# Reading an antibody interface on a CENP-V/GFA domain protein, one substitution at a time

## The target and its site

The target is a CENP-V/GFA domain-containing protein from Gammaproteobacteria, and the sequence here may be a single domain of it. Proteins of this family typically bind zinc through conserved cysteines.

Target sequence: MNERYQGSCHCGNVSFEIIADLNSVFICNCSFCIRRSATLVKTTKENFTLNSDENNLKSYGNNGVSRHYFCPDCGIHCFTKITKEGSESVVSNVGCLEGANVLELKPSLFDGANKL

The binder is an antibody Fv. H: marks its heavy chain and L: its light chain; residues without a prefix belong to the target. Numbering runs sequentially along each chain as shown, so it does not follow an antibody numbering scheme.

Starting design: VH: QVQLVQSGAEVKKPGASVKVSCKASGYTSGSRQLSWVRQAPGQGIEWMGWINLSYGITNYAQKVQGRVTMTTDRSTSTAYMDLRSLRSDDTAVYYCARRDDFSPKSTESTGFMGVWGQGTTVTVSS VL: DVVMTQSPLSLPVTLGQPASISCRSSQSLEQEFGPAQLNWFQQRPGQSPRRLIYKVSNRASGVPDRFSGSGSGTDFTLKISRVEAEDVGFYYCMQLYRTPYTFGGGTKVEIK

The predicted pose of the binder on its target:
Amino acid sequence: MNERYQGSCHCGNVSFEIIADLNSVFICNCSFCIRRSATLVKTTKENFTLNSDENNLKSYGNNGVSRHYFCPDCGIHCFTKITKEGSESVVSNVGCLEGANVLELKPSLFDGANKL
Amino acid sequence: QVQLVQSGAEVKKPGASVKVSCKASGYTSGSRQLSWVRQAPGQGIEWMGWINLSYGITNYAQKVQGRVTMTTDRSTSTAYMDLRSLRSDDTAVYYCARRDDFSPKSTESTGFMGVWGQGTTVTVSS
Amino acid sequence: DVVMTQSPLSLPVTLGQPASISCRSSQSLEQEFGPAQLNWFQQRPGQSPRRLIYKVSNRASGVPDRFSGSGSGTDFTLKISRVEAEDVGFYYCMQLYRTPYTFGGGTKVEIK
């Protein structure tokens, strides 16, 4: 069931909103994701809205594949833009979502180590 | 029923300080930005900065940087804006404003500055 | 800083007729992760500002459908399809693209 969630980094300088189904959360075992241990949720780009200064973000990644966005002040990963076959989606850090109770979720495993 | 109730009018002399309070009622708990703006007589509206109500992190407009301190007291649901070294051109109505409350049944995005206080008139005269 | 310029500064209107207010920004407000962050506020005489429109074209809750917003890039418009007496007051656009967040200079709507 899609619901609206507010999200932010720890310090609040990055804020956003998503419409997401938290039954679809996952973890990824690729080399990047294993180092940060995040529970993630994927949405369409239309279901993600940044509510803070877009120019005040730190990023890392490959613009043609995935680009991870962080708060430059507190370092928290907030979301990742995914580009695949001409389509864009956003993967958000569920730990940033207010009211999500991330530790009680049952994420599926995305085998990014072998599929990316 | 979200309401922001601000402290009463103040008359100050140049060089003094003023501290305006903004008390919230009807809000659920959570991390929310609260902005302070001001409107000088017969003038438009100027954004002064915001504070993160959960962690106290602030972002001040350059024009007031160094003279303003924004704080919060979560136990009383009250935010404060302290403006020091007052000048006559600080005479204005000061407003607090914050995002709408989160509603789990709404697909509408919460909007910036959807809830406003009633305003606090600060007069700085020699 | 992003400068927001409104026109007209004064807009006398006849009851029941349309009104249109322009807002121009000194730089594009388009962004990658959502709609342009351009809001419209109404301030009736003696009252606090009230948000009418957020993200260019979305009416805030409780705002009558005679209010509409449009635009892109640097040019934005607020329209009132049929002005009512209660619409008298000041109207401000505001950008949330880049801090410091800035307002237009305002447009006074009055009944002639």

All structures and binding effects described here are computed, not measured.

The site mixes several surfaces. Arg4, Tyr5, Gln6 and Glu17 lie on strands facing the heavy chain, with the loop His10 to Asn13 beside them. Phe48, Leu50, Tyr69, Phe79 and Lys81 form a largely greasy strand surface facing the light chain. Around it run Lys45 and the polar, acidic loop Asn51 to Asn55, and Glu98 sits on a separate loop.

In the starting model, H:Phe102 packs against Arg4, Tyr5 and Gln6, H:Trp50 covers Asn13, and L:Phe33 sits on the greasy surface. L:Glu32 pairs with Lys81. Each step below changes the best design so far, called the baseline.

## The heavy and light CDR3 loops

Step 1 is the substitution H:p.Phe102Tyr, in CDR-H3. It is predicted to be tolerated, with no real change in binding, and the baseline stays as it was. The original Phe packs on Arg4, Tyr5 and Gln6. The Tyr still packs on Tyr5 and Gln6, reaches Glu98, and hydrogen-bonds to the backbone of Arg4 and Gln6. Nearby, H:Thr110 loses its hydrogen bonds to Glu17. The likely reading is that an aromatic ring is what matters here, and an added hydroxyl is affordable.

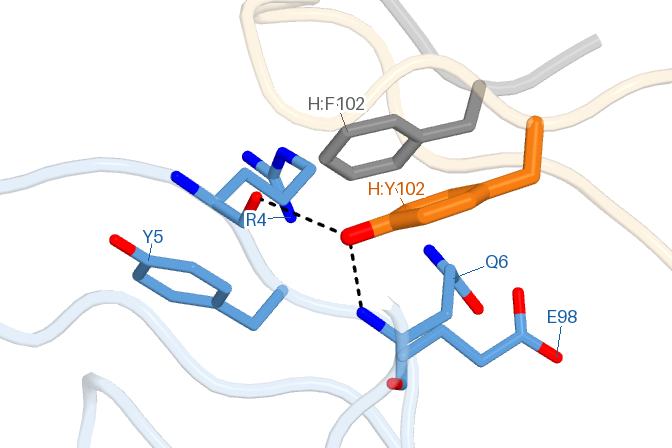
H:p.Phe102Tyr, with the old side chain in gray, the new one in orange and target residues Arg4, Tyr5, Gln6 and Glu98 in blue. In every panel, a dashed line is a polar contact in that particular model; the text counts only contacts that most of the models share.

Step 2 is L:p.Arg98Tyr, in CDR-L3. A predicted loss follows, and the baseline is kept. The Arg makes only slight contact with Asp53 and Asn55, and the model does not place the Tyr reliably. One plausible reason is charge: Arg is positive beside the negative Asp53, and Tyr is neutral.

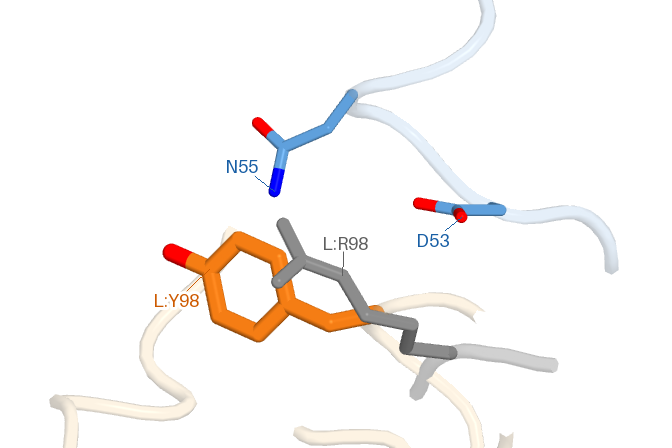
L:p.Arg98Tyr beside target residues Asp53 and Asn55.

Step 3 combines H:p.Arg99Gln/p.Phe102Glu, both in CDR-H3. The pair is predicted to be severely damaging, and it is dropped. Before the change, H:Arg99 packs on Asn51 and hydrogen-bonds to its backbone, while H:Phe102 packs on Arg4, Tyr5 and Gln6. Neither replacement settles into a dependable position. The pair removes a long positive side chain and an aromatic one together, which probably costs contact, but the step cannot say which loss matters more.

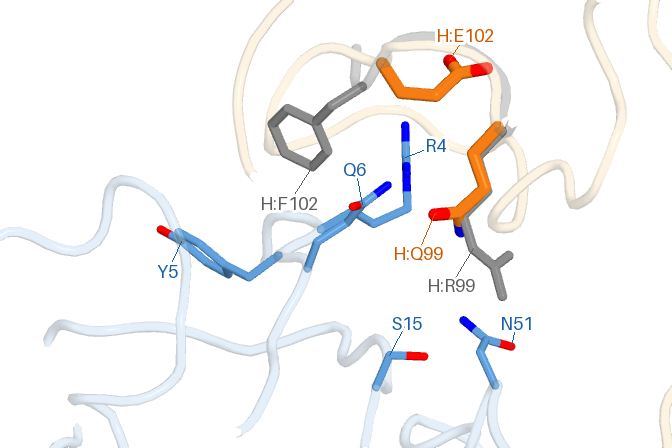
H:p.Arg99Gln/p.Phe102Glu laid onto the earlier design's pose, with target residues Arg4, Tyr5, Gln6, Ser15 and Asn51.

Step 4 is H:p.Ser106Trp, further along CDR-H3. It is expected to hurt binding badly, so the baseline does not move. H:Ser106 touches Arg4 through its own backbone, with a hydrogen bond that does not depend on the side chain. The Trp has no reliable modelled position. Its bulk is the likely problem, at a point where a small residue lets the loop come close.

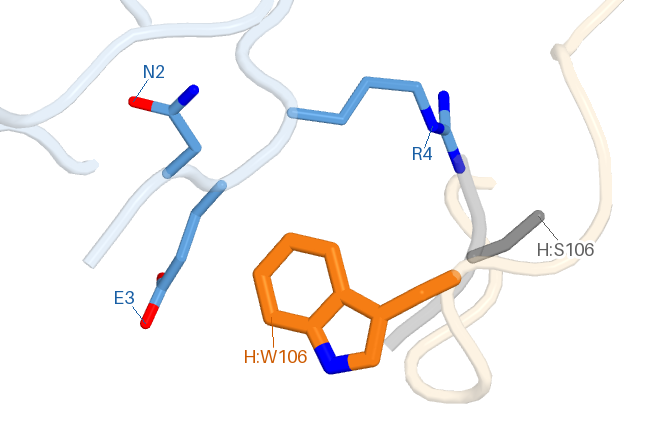
H:p.Ser106Trp laid onto the earlier design's pose, with target residues Asn2, Glu3 and Arg4.

## The light and heavy CDR1 loops

Step 5 is L:p.Phe33Tyr, in CDR-L1. The predicted effect is strongly negative, and the Phe remains. That Phe packs on Phe48, Glu54, Tyr69, Phe79 and Lys81, while its backbone hydrogen-bonds to Leu50 and Glu54. The Tyr cannot be placed with confidence. Tyr differs from Phe by a single hydroxyl, so the likeliest cause is a polar group brought to a mostly greasy surface.

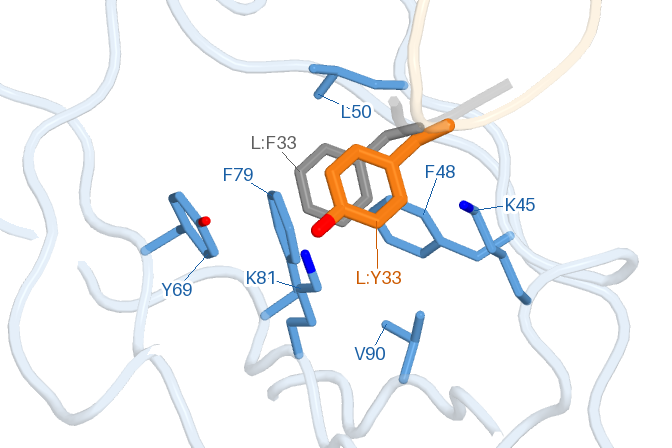
L:p.Phe33Tyr among target residues Lys45, Phe48, Leu50, Tyr69, Phe79, Lys81 and Val90.

Step 6 is H:p.Gln33Leu, in CDR-H1. It is predicted to weaken binding, and the baseline holds. H:Gln33 only grazes Gly12, and the Leu has no trustworthy position. Leu cannot form the hydrogen bonds that Gln can, which may matter beside a loop with exposed backbone, though so light a contact explains little by itself.

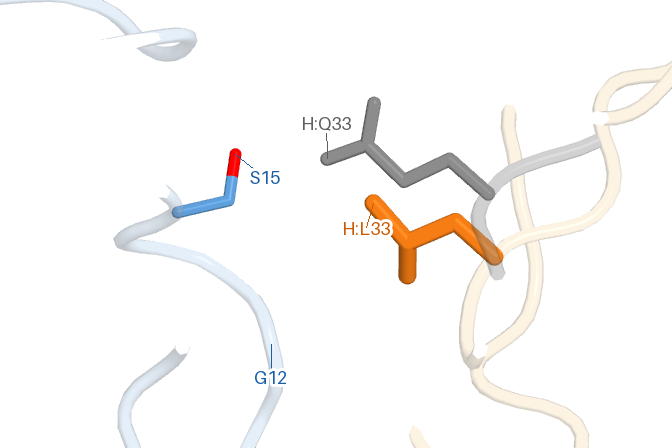
H:p.Gln33Leu near target residues Gly12 and Ser15.

## The CDR-H3 tip and CDR-H2

Step 7 is H:p.Thr107Lys, in CDR-H3. It brings a predicted gain and is carried forward, so the baseline now has H:Lys107. The contacts do not explain this result. Both the Thr and the Lys touch Arg4 only lightly, and two positive side chains would not be expected to attract each other.

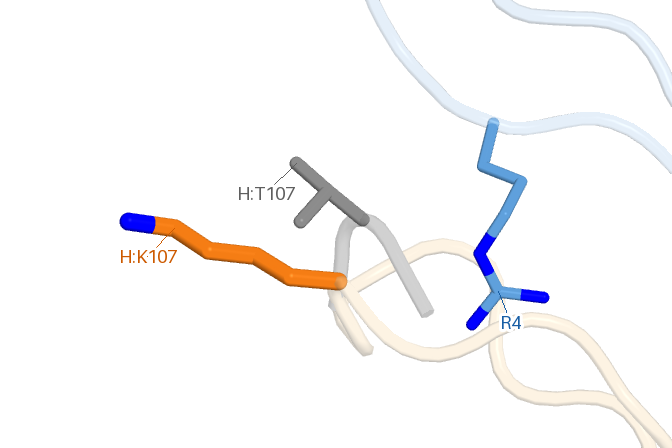
H:p.Thr107Lys beside target residue Arg4.

Step 8 is H:p.Trp50Thr, in CDR-H2. This one is predicted to be damaging, and H:Trp50 is retained. The Trp packs on Asn13, whereas the Thr makes no lasting contact with the target. H:Arg32 gains a hydrogen bond to Ser8, which evidently does not compensate in the prediction. The Thr is probably too small to cover the surface that the broad Trp ring covers.

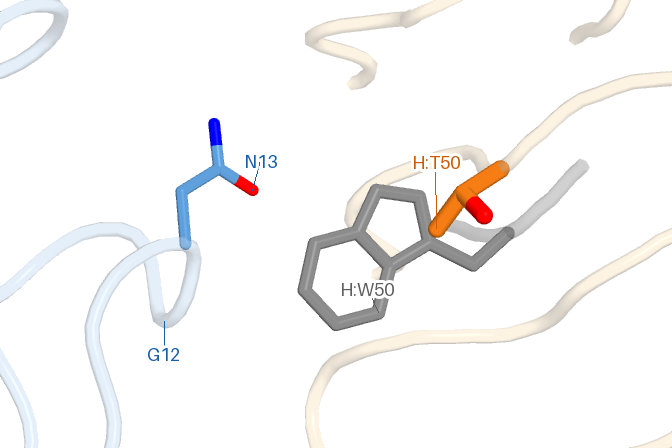
H:p.Trp50Thr with target residues Gly12 and Asn13.

## CDR-H3 and CDR-L1 revisited

Step 9 pairs H:p.Ser103Gly with L:p.Phe33Tyr. Together they are expected to hurt, and neither is kept. H:Ser103 touches Arg4 only slightly, and the Gly does not touch the target steadily. This time the Tyr at L:33 is placed: it packs on Phe48, Phe79 and Val90 and keeps the backbone pairing with Leu50, but loses its contacts with Glu54, Tyr69 and Lys81. H:Phe102 also loses its packing on Tyr5 and Gln6. The outcome belongs to the pair, but it agrees with step 5 that the extra hydroxyl sits poorly on this surface.

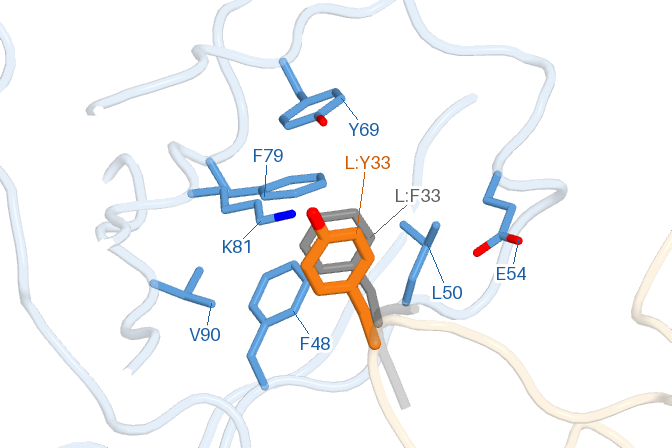
L:p.Phe33Tyr, from the pair with H:p.Ser103Gly, among target residues Phe48, Leu50, Glu54, Tyr69, Phe79, Lys81 and Val90.

Step 10 pairs H:p.Ser103Ile/p.Ser109Arg, both in CDR-H3. The predicted effect is close to neutral, so the baseline is unchanged. The Ile still only brushes Arg4. H:Ser109 gives up a hydrogen bond to Glu17, and the Arg replacing it lightly touches Arg4, Glu17 and Thr49. Elsewhere, L:Lys55 loses its salt bridge with Glu17. An Arg here lies near both a negative and a positive residue, so attraction and repulsion may roughly cancel.

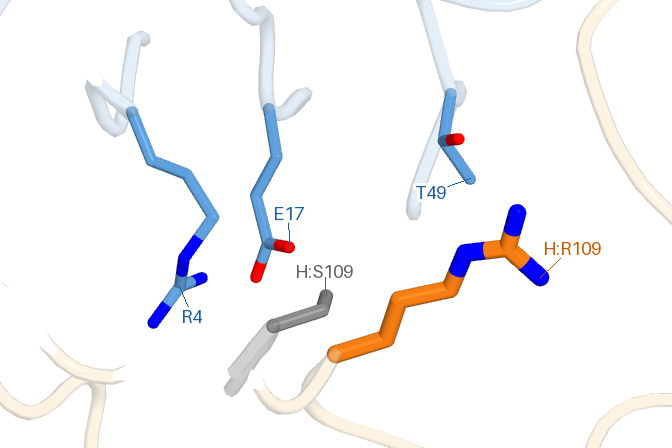
H:p.Ser109Arg, from the pair with H:p.Ser103Ile, near target residues Arg4, Glu17 and Thr49.

Step 11 is L:p.Glu32Trp, in CDR-L1. Predicted binding is essentially level, and the Glu stays. It forms salt bridges with Lys45 and Lys81, but lies close to the like-charged Glu88. The Trp gives up the salt bridges and packs on Lys45, Lys81, Thr83, Glu88 and Val90, while the backbone hydrogen bond to Glu54 survives. Broad packing seems to stand in for charge pairing here.

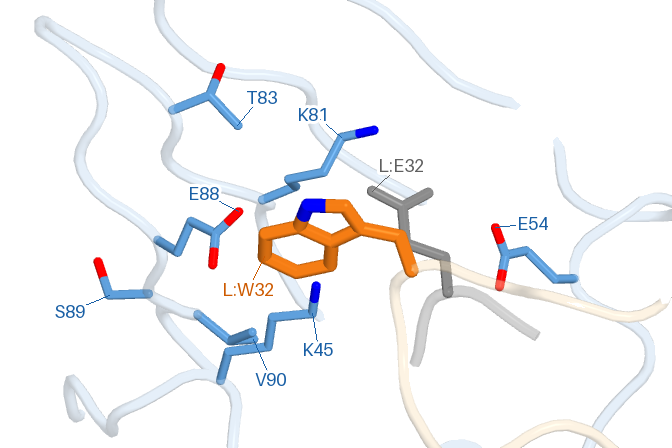
L:p.Glu32Trp with target residues Lys45, Glu54, Lys81, Thr83, Glu88, Ser89 and Val90.

## CDR-H2 again, then the light-chain loops

Step 12 is H:p.Trp50Gly, in CDR-H2. A predicted loss results, and the Trp is kept. Its packing on Asn13 disappears, and Gly, with no side chain, offers nothing steady instead. Together with step 8, this suggests that the large aromatic surface is useful here.

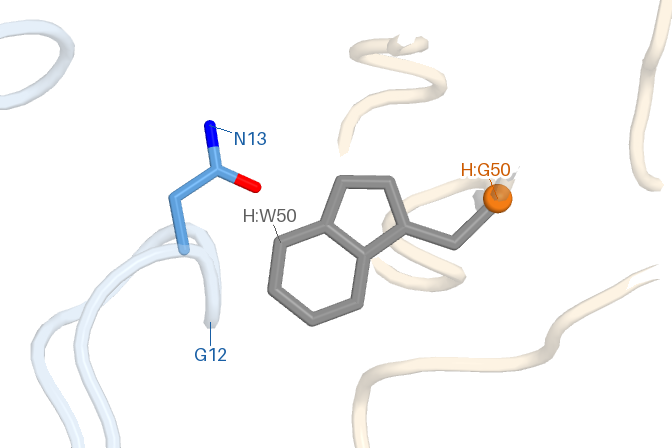
H:p.Trp50Gly with target residues Gly12 and Asn13.

Step 13 is L:p.Gln31Arg, in CDR-L1. It is predicted to be advantageous and joins the baseline. The Gln hydrogen-bonds to the backbone of Leu50. The Arg instead hydrogen-bonds to the backbone of Ser52 and packs on Glu54. L:Glu32 loses its salt bridge with Lys45, yet the balance is still favorable in the prediction. A positive side chain probably suits this acidic loop.

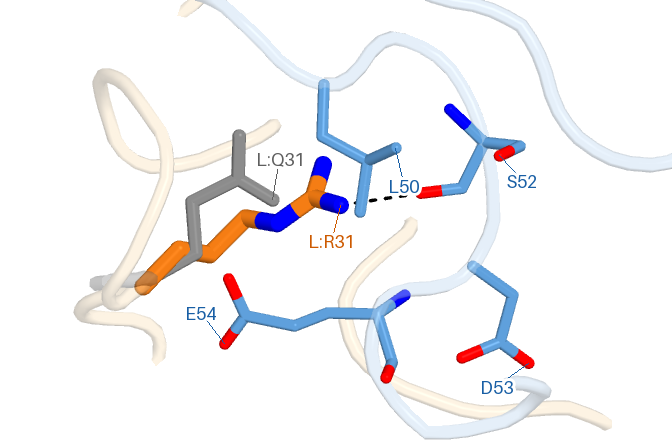
L:p.Gln31Arg beside target residues Leu50, Ser52, Asp53 and Glu54.

Step 14 pairs L:p.Ala36Pro/p.Tyr97His, in CDR-L1 and CDR-L3. The two together are expected to help, and both are carried forward. Position L:36 has no steady target contact before or after. L:Tyr97 hydrogen-bonds to Asn55 through its backbone, while the His only skims Asp53 and Glu54. The clearer gains are elsewhere: H:Arg32 forms a salt bridge with Glu98, and L:Arg98 forms one with Asp53. These new charge pairs may account for the benefit, but how the substitutions bring them about, and which one matters, remains open.

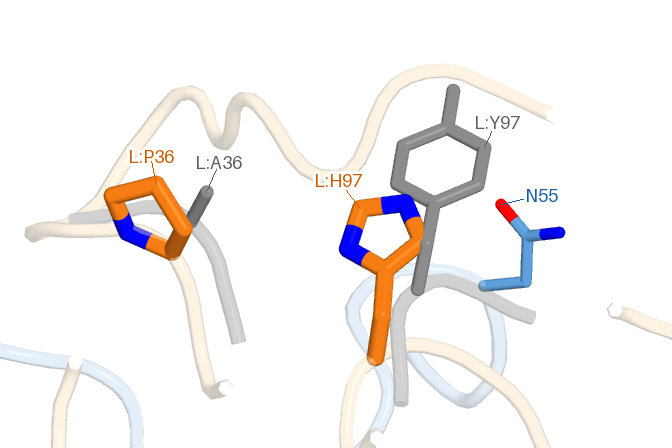
L:p.Ala36Pro/p.Tyr97His, with target residue Asn55.

## The best design

The best design overall is the one reached at step 14. It carries H:p.Thr107Lys, L:p.Gln31Arg, L:p.Ala36Pro and L:p.Tyr97His, and is predicted to bind far better than the starting design.

Final design: VH: QVQLVQSGAEVKKPGASVKVSCKASGYTSGSRQLSWVRQAPGQGIEWMGWINLSYGITNYAQKVQGRVTMTTDRSTSTAYMDLRSLRSDDTAVYYCARRDDFSPKSKESTGFMGVWGQGTTVTVSS VL: DVVMTQSPLSLPVTLGQPASISCRSSQSLEREFGPPQLNWFQQRPGQSPRRLIYKVSNRASGVPDRFSGSGSGTDFTLKISRVEAEDVGFYYCMQLHRTPYTFGGGTKVEIK

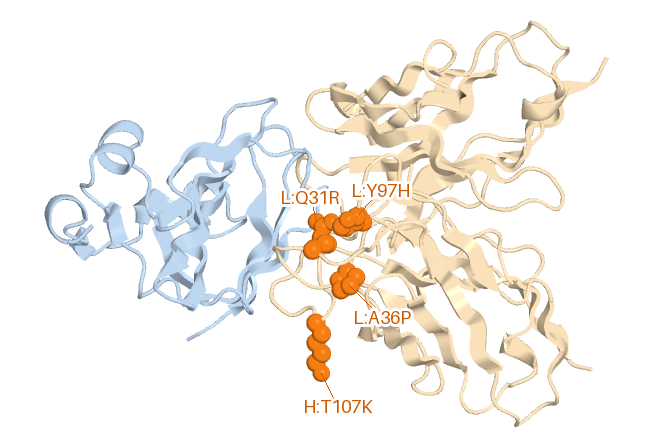
The whole final complex, with the target in pale blue, the binder in pale orange and the side chains that differ from the start as orange spheres.

## What this target wants from a binder

The predictions favor a greasy aromatic anchor at L:33, on the surface formed by Phe48, Leu50, Tyr69 and Phe79. Phe suits it; Tyr fares worse both alone and in a pair. A second anchor, at H:50, calls for a broad Trp over Asn13, since neither Thr nor Gly replaces it. At H:102 an aromatic residue looks right, with Phe and Tyr about equal. Glu there was tried only alongside the loss of H:Arg99, so its own cost is unknown.

Around the acidic loop, positive side chains are favored: Arg at L:31 near Glu54, and Arg at L:98 near Asp53. At L:32, facing Lys45 and Lys81, either a negative Glu or a packing Trp appears to serve. At H:33 a polar Gln is preferred to Leu, and in the final model it hydrogen-bonds to the backbone of Gly12.

The main things to avoid are bulk at H:106, a hydroxyl on the ring at L:33, and small residues at H:50. Two lessons remain uncertain. Lys at H:107 helps in the prediction without a visible reason, and the benefit of L:Pro36 with L:His97 can be credited only to the pair.